# Side-chain changes in a nanobody designed against a YCII-related protein

The target is a bacterial YCII-related domain-containing protein.

Target sequence: MSNYAFAYYGEPKFESPEEGAKYHAKWKAWVGGLGDALVNPGTPLGKPKTVSSGGVSDDGGSNRLTGFSIVKADSMDAALDMAKGCPHLEHGTVDVAEVMEMGV

Starting nanobody, numbered sequentially along the chain: QVQLVESGGGMVQPGGSLRLSCAASGFTVSGYYMSWVRRAPGKGPEWVSTINPYGDSTSYADSVKGRFTISRDNAKNTLYLQMNSLKPEDTALYYCATFGHGPGVYDFHWGQGTQVTVSS

Predicted structure:
Amino acid sequence: MSNYAFAYYGEPKFESPEEGAKYHAKWKAWVGGLGDALVNPGTPLGKPKTVSSGGVSDDGGSNRLTGFSIVKADSMDAALDMAKGCPHLEHGTVDVAEVMEMGV
Amino acid sequence: QVQLVESGGGMVQPGGSLRLSCAASGFTVSGYYMSWVRRAPGKGPEWVSTINPYGDSTSYADSVKGRFTISRDNAKNTLYLQMNSLKPEDTALYYCATFGHGPGVYDFHWGQGTQVTVSS
Repeated sequence: MSNYAFAYYGEPKFESPEEGAKYHAKWKAWVGGLGDALVNPGTPLGKPKTVSSGGVSDDGGSNRLTGFSIVKADSMDAALDMAKGCPHLEHGTVDVAEVMEMGV
Repeated sequence: QVQLVESGGGMVQPGGSLRLSCAASGFTVSGYYMSWVRRAPGKGPEWVSTINPYGDSTSYADSVKGRFTISRDNAKNTLYLQMNSLKPEDTALYYCATFGHGPGVYDFHWGQGTQVTVSS
């Protein structure tokens, strides 16, 4: 069993608080379904910036980093199955990567 | 105590302008989507405008597009609605709301509203 990082890119565009409430309910259900596998539910991120050898730029593009989570899963395939159910996919993408243990 | 308090409403003639404010206390608005919703006399709630957590993506109902501008100042924990070219149809009680959209942000908050009256 390993930890997997979920990186959320993109953001929803809501036309009403009712749309927000429906989306919130989907998130609550998904989080509840993951249960103890959700090691760190994460937190929404502030506005991201990009640092390169050319300097610092605002990430004003349509696919900005907006959040993260850490889950525990038996395999990459299991982690991908968890991510496929995420409500975030209605508005963006979720990158999934194993957190590699670099022990002695 | 968690609160959203709207202000800046009042009476104005058609074609006039008003600026509404919504000040939050007891929590930080950063990380929340924020909306203005209005309720005209005898009618149900009507969505007016929404702004993303960063203040750089906005949306408007067709009936107000081009006349109203939503903005936010996260450092002051405050949402704004600049209303220009007001019409009698804009007469309503205006509410602000906050809502989350992802992991770790699940709260909804509503204000009590501020009255806007547009009449000759």

All structures and binding effects described here are predicted by computation, not measured.

## Round 1: S35R and S57F

Changing the nanobody's S35 to arginine and S57 to phenylalanine scores below the parent sequence, here the starting design. S35, in CDR1, sits against target P17, while S57, in CDR2, only grazes target E11 and K13. The variant cannot be placed reliably on the target. Crowding near P17 is plausible, but either larger side chain could be responsible.

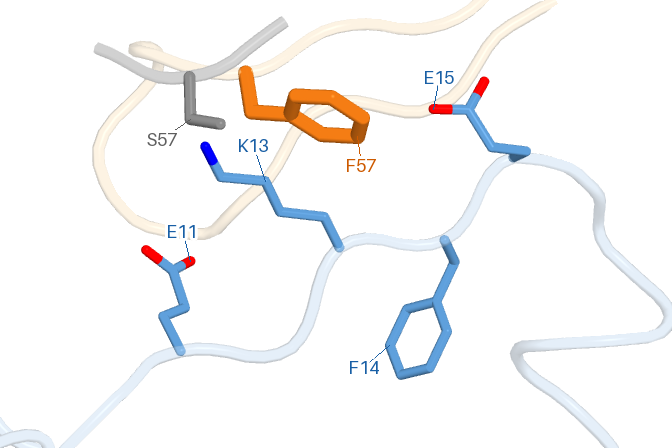
S57F beside target E11, K13, F14 and E15, with the old side chain gray, the new one orange and the target blue. Only one of the repeated predictions is pictured each time, with dashes for its possible hydrogen bonds; some don't hold up in repeat predictions, and the text doesn't count them.

## Round 2: F99D

F99D is computed to be strongly unfavorable. The parent's CDR3 ring lies against target F14, P17 and G20, a largely nonpolar patch. The variant gives no trustworthy complex, but aspartate would presumably lose that packing and bring a charge to a surface with little to offset it.

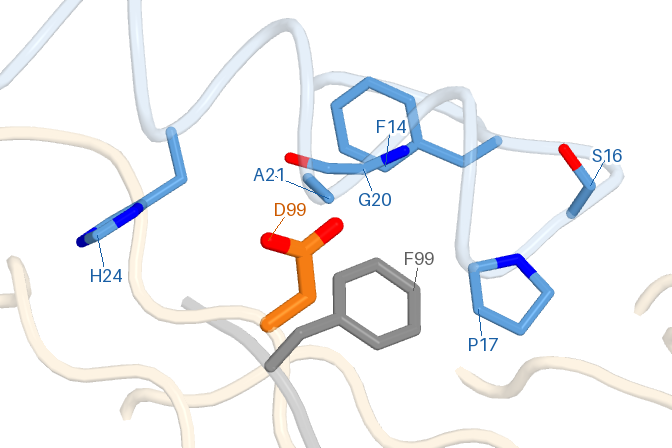
F99D near target F14, P17, G20 and A21.

## Round 3: Y33F, N52R and Y54P

With Y33F, N52R and Y54P, the nanobody is predicted to bind worse. Each original side chain hydrogen-bonds to the target: Y33 to the P12 backbone, N52 to E11, and Y54 to the L45 backbone. Y54 also covers target G46, K47, P48 and R64. Disrupting this network is the likely cost, though the variant's placement is uncertain and the changes cannot be separated.

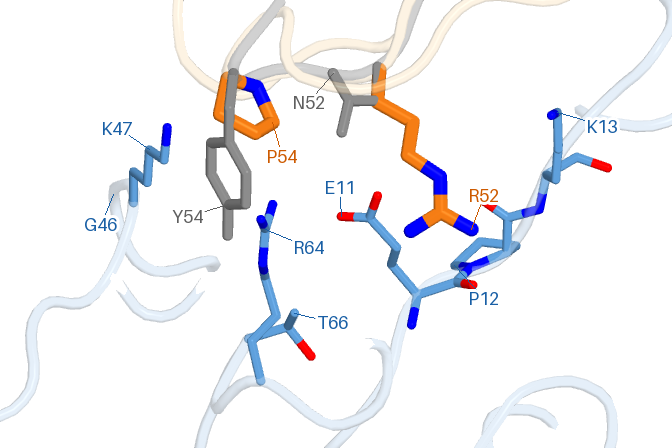
N52R and Y54P overlaid on the parent's pose, near target E11, G46, K47 and R64.

## Round 4: D56T

The predicted effect of D56T is strongly negative. In CDR2, D56 forms salt bridges with target K47 and R64, which neutral threonine cannot do. No dependable model of the variant emerges, but the result suggests that these attractions outweigh any repulsion between D56 and nearby target E11.

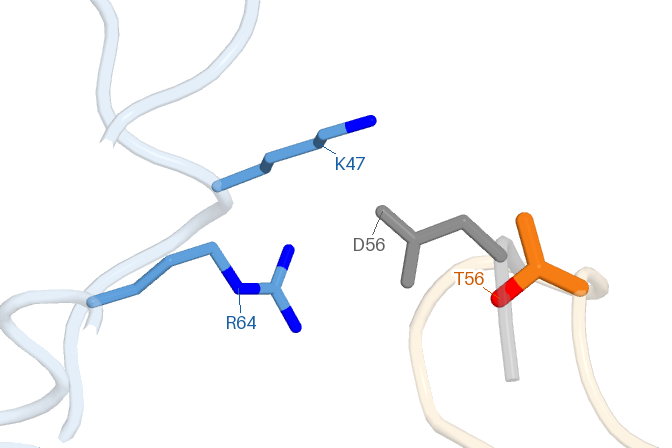
D56T next to target K47 and R64.

## Round 5: H101W

H101W scores above the parent sequence and is carried forward. Histidine at this CDR3 position touches target P12, F14 and Y23. Tryptophan keeps P12 and F14 and, in place of Y23, reaches target E11, P44 and T66. The larger indole probably helps by spanning separate stretches of the target chain. Elsewhere, nanobody T50 gains a hydrogen bond to the target's E15 backbone.

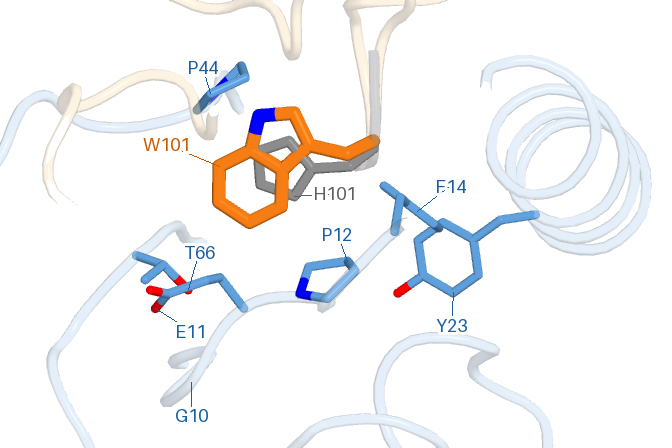
H101W among target E11, P12, F14, Y23, P44 and T66.

## Round 6: G102L, P103G and Y106R

Together, G102L, P103G and Y106R are computed to be favorable, and this CDR3 variant becomes the parent sequence. Where G102 only brushes target W27, leucine nestles against target Y8, W27 and P44. Position 103 gives up firm contact with target W27 and P41, and position 106 loses its packing and backbone hydrogen bond with target H24. Nanobody W101 leaves target P44, while its backbone gains a hydrogen bond to W27.

Burying leucine among nonpolar rings is an appealing explanation, but no variant tests it alone.

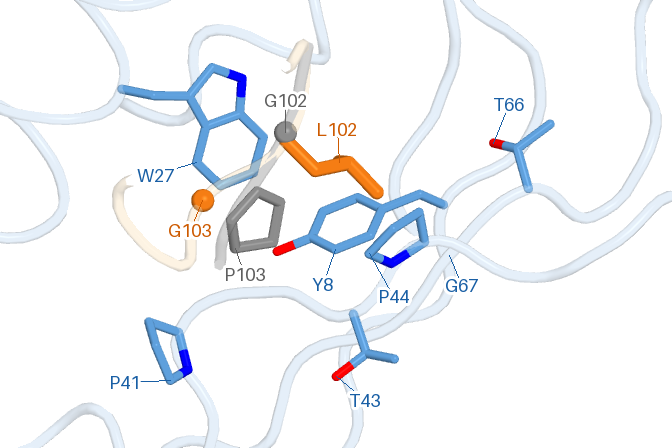
G102L and P103G near target Y8, W27, P41 and P44.

## Round 7: T50Q and S57R

The CDR2 pair T50Q and S57R scores far below the parent sequence. Q50 stays against target F14 but loses threonine's hydrogen bond to the E15 backbone. R57, replacing a serine that hardly reaches the target, makes a salt bridge with target E11 yet presses against the positive R64. Nanobody W47 also loses its bond to E15, and S35 and Y54 lose contact with target P17 and T66, respectively. The new salt bridge apparently cannot pay for all this.

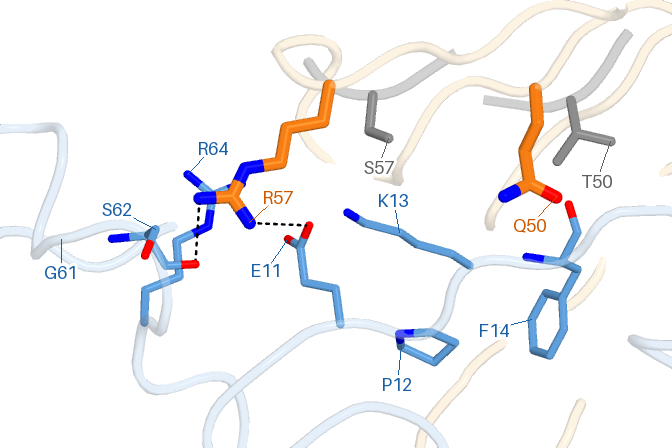
T50Q and S57R near target E11, K13, F14 and R64.

## Round 8: D56P, S59E and G103A

A variant carrying D56P, S59E and G103A is predicted to bind much worse. Proline cannot reproduce the salt bridges from D56 to target K47 and R64. S59 hydrogen-bonds to the target's F14 backbone, and glutamate there might also be repelled by target E15. G103 makes only glancing contacts. Without a reliable complex, the CDR2 changes are the likelier culprits, but no more than that.

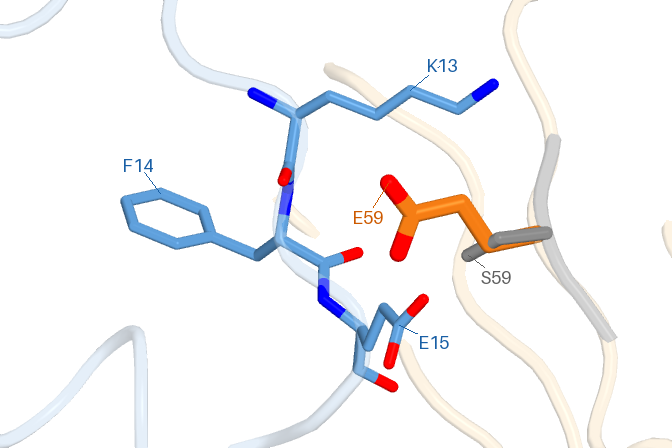
S59E superimposed on the parent's pose, beside target K13, F14 and E15.

## Round 9: Y54N

On its own, Y54N has a large negative predicted effect. The tyrosine lies across target G46, K47, R64 and T66 and hydrogen-bonds to the L45 backbone. The variant's binding geometry is unresolved, but asparagine is probably too short to make that bond or cover the same surface.

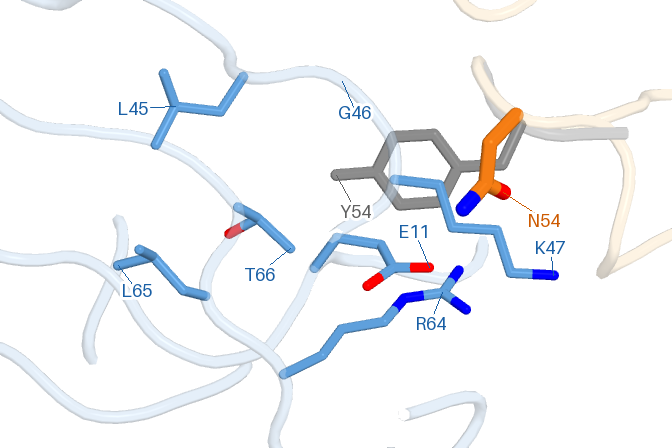
Y54N overlaid on the parent's pose, with target L45, G46, K47, R64 and T66.

## Round 10: W101L

W101L is computed to be highly unfavorable. In the parent sequence, tryptophan contacts target E11, P12, F14, Y23 and T66, and its backbone hydrogen-bonds to target W27. Leucine retains only P12, and a new contact between nanobody F99 and target S16 does not compensate. Hydrophobicity alone seems insufficient here without the breadth of the indole.

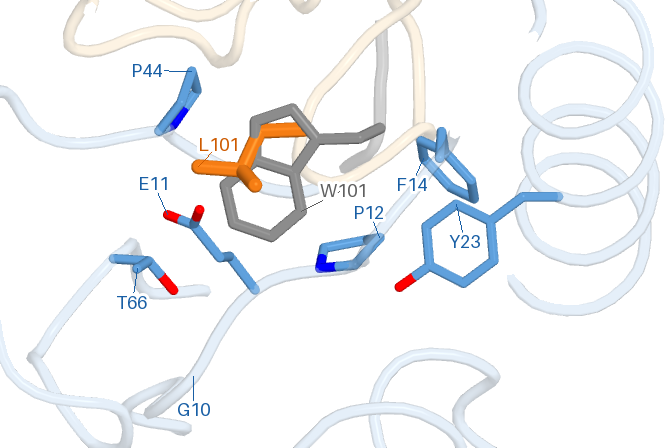
W101L among target E11, P12, F14, Y23 and T66.

## Round 11: S59F and G103A

Combining S59F with G103A scores below the parent sequence. F59 trades serine's hydrogen bond to the target's F14 backbone for contact with E15. A103 fits more closely than glycine, meeting target Y8, W27 and G42, and neighboring CDR3 residues gain contacts too. However, nanobody W101 picks up target P44 while losing E11, P12 and F14. The extra packing may not offset the looser hold around F14.

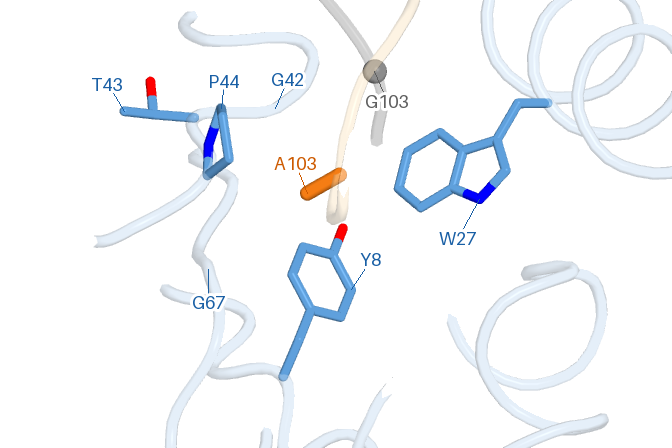
G103A near target Y8, W27 and G42, with the parent laid onto the variant's pose.

## Round 12: F108Y

F108Y scores about level with the parent sequence, so phenylalanine stays. Either ring rests on target A21 from this CDR3 position, and tyrosine adds a hydrogen bond to that residue's backbone. Such a bond may simply replace one with water, leaving little net gain.

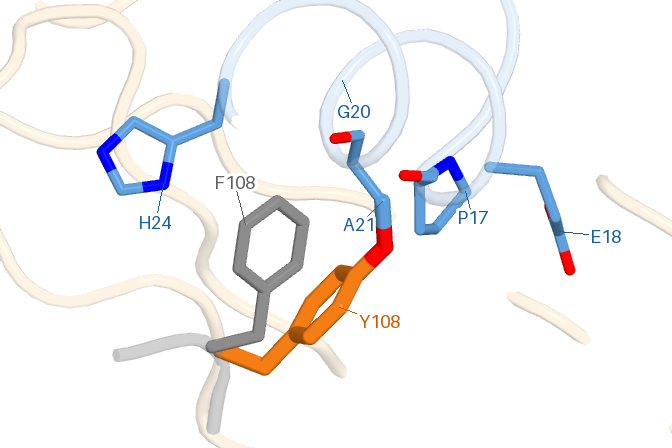
F108Y beside target P17, G20, A21 and H24.

## Round 13: Y54H and F108N

The predicted effect of Y54H with F108N is strongly negative. H54 keeps target G46 and K47 but loses R64, T66 and the hydrogen bond to L45. N108 merely skims target A21 and H24, where phenylalanine sits firmly on A21. Contacts also shift at nanobody N52, W101 and L102. Both changes shrink an aromatic contact surface, and either could account for the drop.

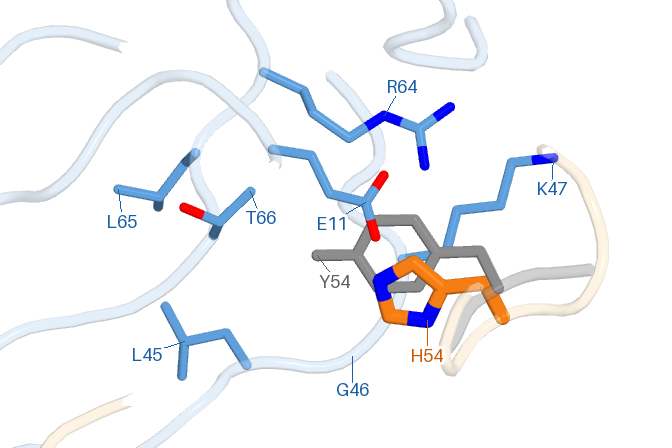
Y54H near target L45, G46, K47, R64 and T66.

## Round 14: D56E, F99L and F108T

The nanobody is predicted to bind far worse with D56E, F99L and F108T. Glutamate keeps the charge that pairs with target K47 and R64 but carries it farther out. The other changes strip the aromatic rings from target F14, P17, G20 and A21. No convincing complex is obtained, so poorer salt-bridge geometry and lost packing both remain possibilities.

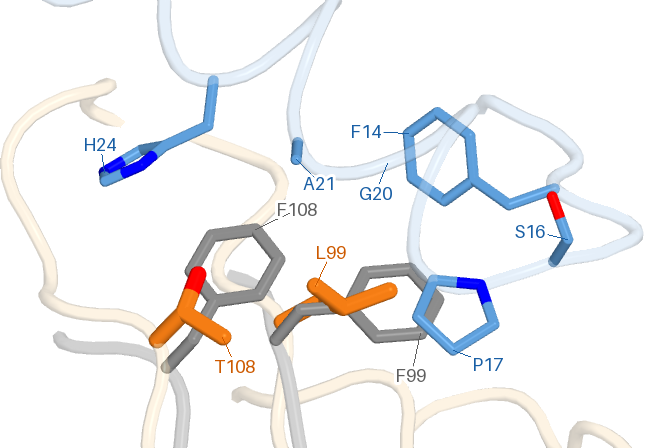
F99L and F108T near target F14, P17, G20 and A21.

## Round 15: Y54R and V105I

Y54R plus V105I is computed to be very unfavorable. Arginine would replace tyrosine's ring with a positive charge beside target K47 and R64, inviting repulsion. V105 has only a faint contact with target H24, so isoleucine looks the milder change, but the variant's position is too uncertain to confirm this reading.

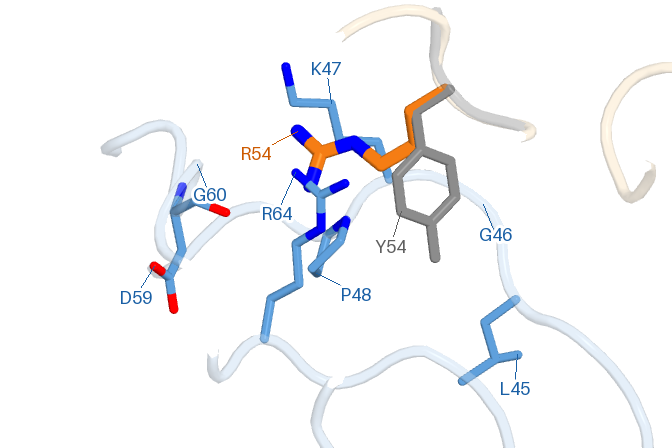
Y54R superimposed on the parent's pose, near target L45, G46, K47 and R64.

## Round 16: Y54F and R106K

Y54F with R106K scores far below the parent sequence. F54 still lies against target G46, K47 and R64, but it lacks the hydroxyl for the L45 backbone bond and loses T66. K106, like arginine, only grazes target H24. Among other shifts, nanobody S59 loses its hydrogen bond to target F14. The contacts point toward the missing hydroxyl, although a contribution from R106K cannot be excluded.

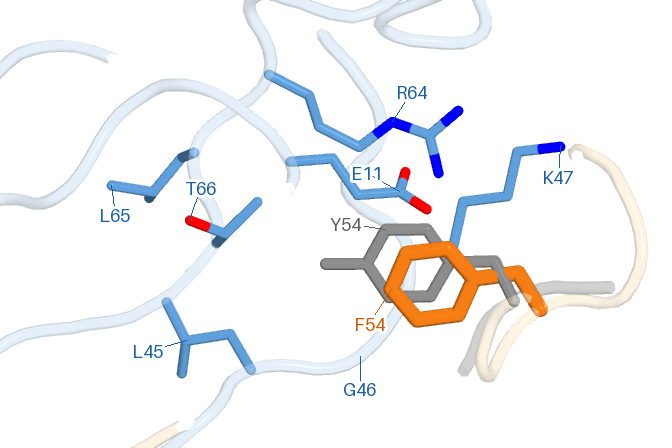
Y54F beside target L45, G46, K47, R64 and T66.

## Round 17: T50E and D56E

For T50E and D56E together, the predicted effect is large and negative. T50 touches target F14 and bonds to the E15 backbone, so glutamate there would bring a longer, charged side chain near a nonpolar ring and an acidic residue. E56 may again fit target K47 and R64 less well than aspartate. There is no reliable model to decide between these explanations.

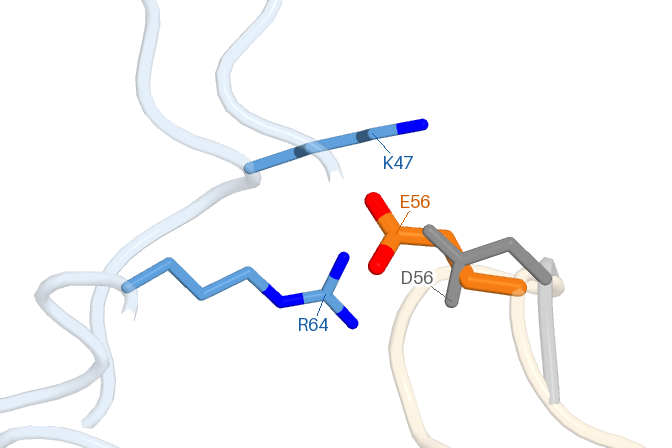
D56E overlaid on the parent's pose, with target K47 and R64.

## Round 18: V105L and D107E

With V105L and D107E, the nanobody is predicted to bind better, and both CDR3 changes are kept. Whereas valine only brushes target H24, L105 hydrogen-bonds to it through the backbone and also meets target P44. D107 has no consistent partner, but the longer E107 lies along H24 and forms a salt bridge with target K28. Extra reach plausibly helps at both positions, though neither is tested alone.

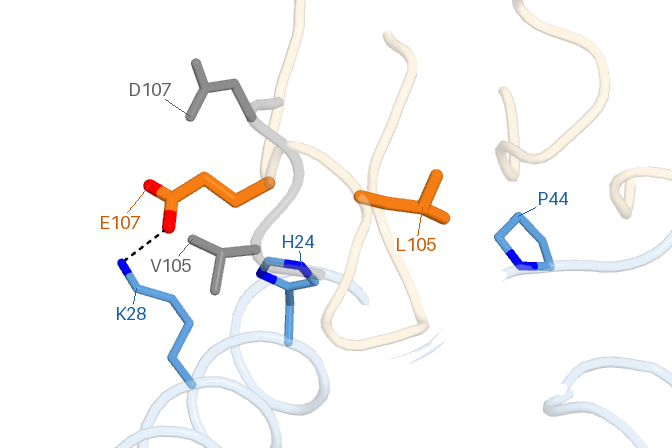
V105L and D107E with target H24, K28 and P44, the parent laid onto the variant's pose.

## The resulting design and what the target favors

The best design carries H101W, G102L, P103G, V105L, Y106R and D107E, all in CDR3. It scores far above the starting nanobody, and its interface is modelled with confidence.

Final sequence: QVQLVESGGGMVQPGGSLRLSCAASGFTVSGYYMSWVRRAPGKGPEWVSTINPYGDSTSYADSVKGRFTISRDNAKNTLYLQMNSLKPEDTALYYCATFGWLGGLREFHWGQGTQVTVSS

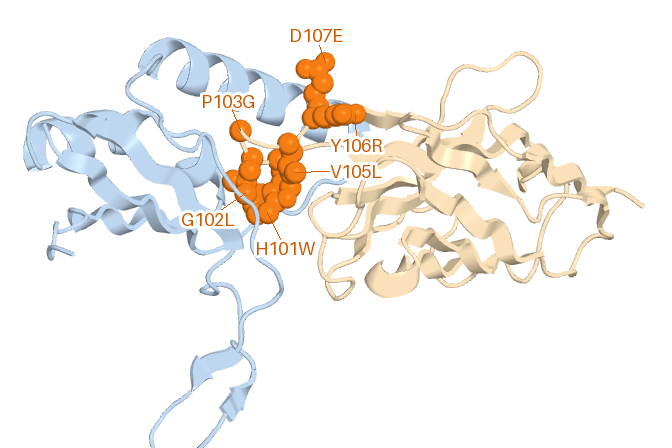
The whole final complex, with the target pale blue, the nanobody pale orange and the side chains that differ from the start as orange spheres.

The predictions favor keeping the nanobody's original CDR2 contacts. Position 54 is best served by tyrosine, with its ring against target G46, K47 and R64 and its hydroxyl at the L45 backbone. Position 56 suits aspartate, paired with target K47 and R64. Every variant altering either scores lower, although only Y54N and D56T isolate the effect. Nanobody Y33, W47, T50 and S59 hydrogen-bond to the target backbone between P12 and E15, and these bonds also appear worth preserving.

In CDR3, the predictions favor phenylalanine at 99 over target F14, P17 and G20, and tryptophan rather than histidine or leucine at 101. Position 108 accepts phenylalanine or tyrosine against target A21. Leucines at 102 and 105, covering the target's W27 and P44 patch, and glutamate at 107, reaching target K28, are favored within the combinations tried.

The computed results argue against shrinking the aromatic side chains at 54, 99 and 101, putting charge on the target's F14 and P17 patch, or placing positive residues beside its K47 and R64. They also caution against adding a new contact at the expense of existing hydrogen bonds to the target backbone.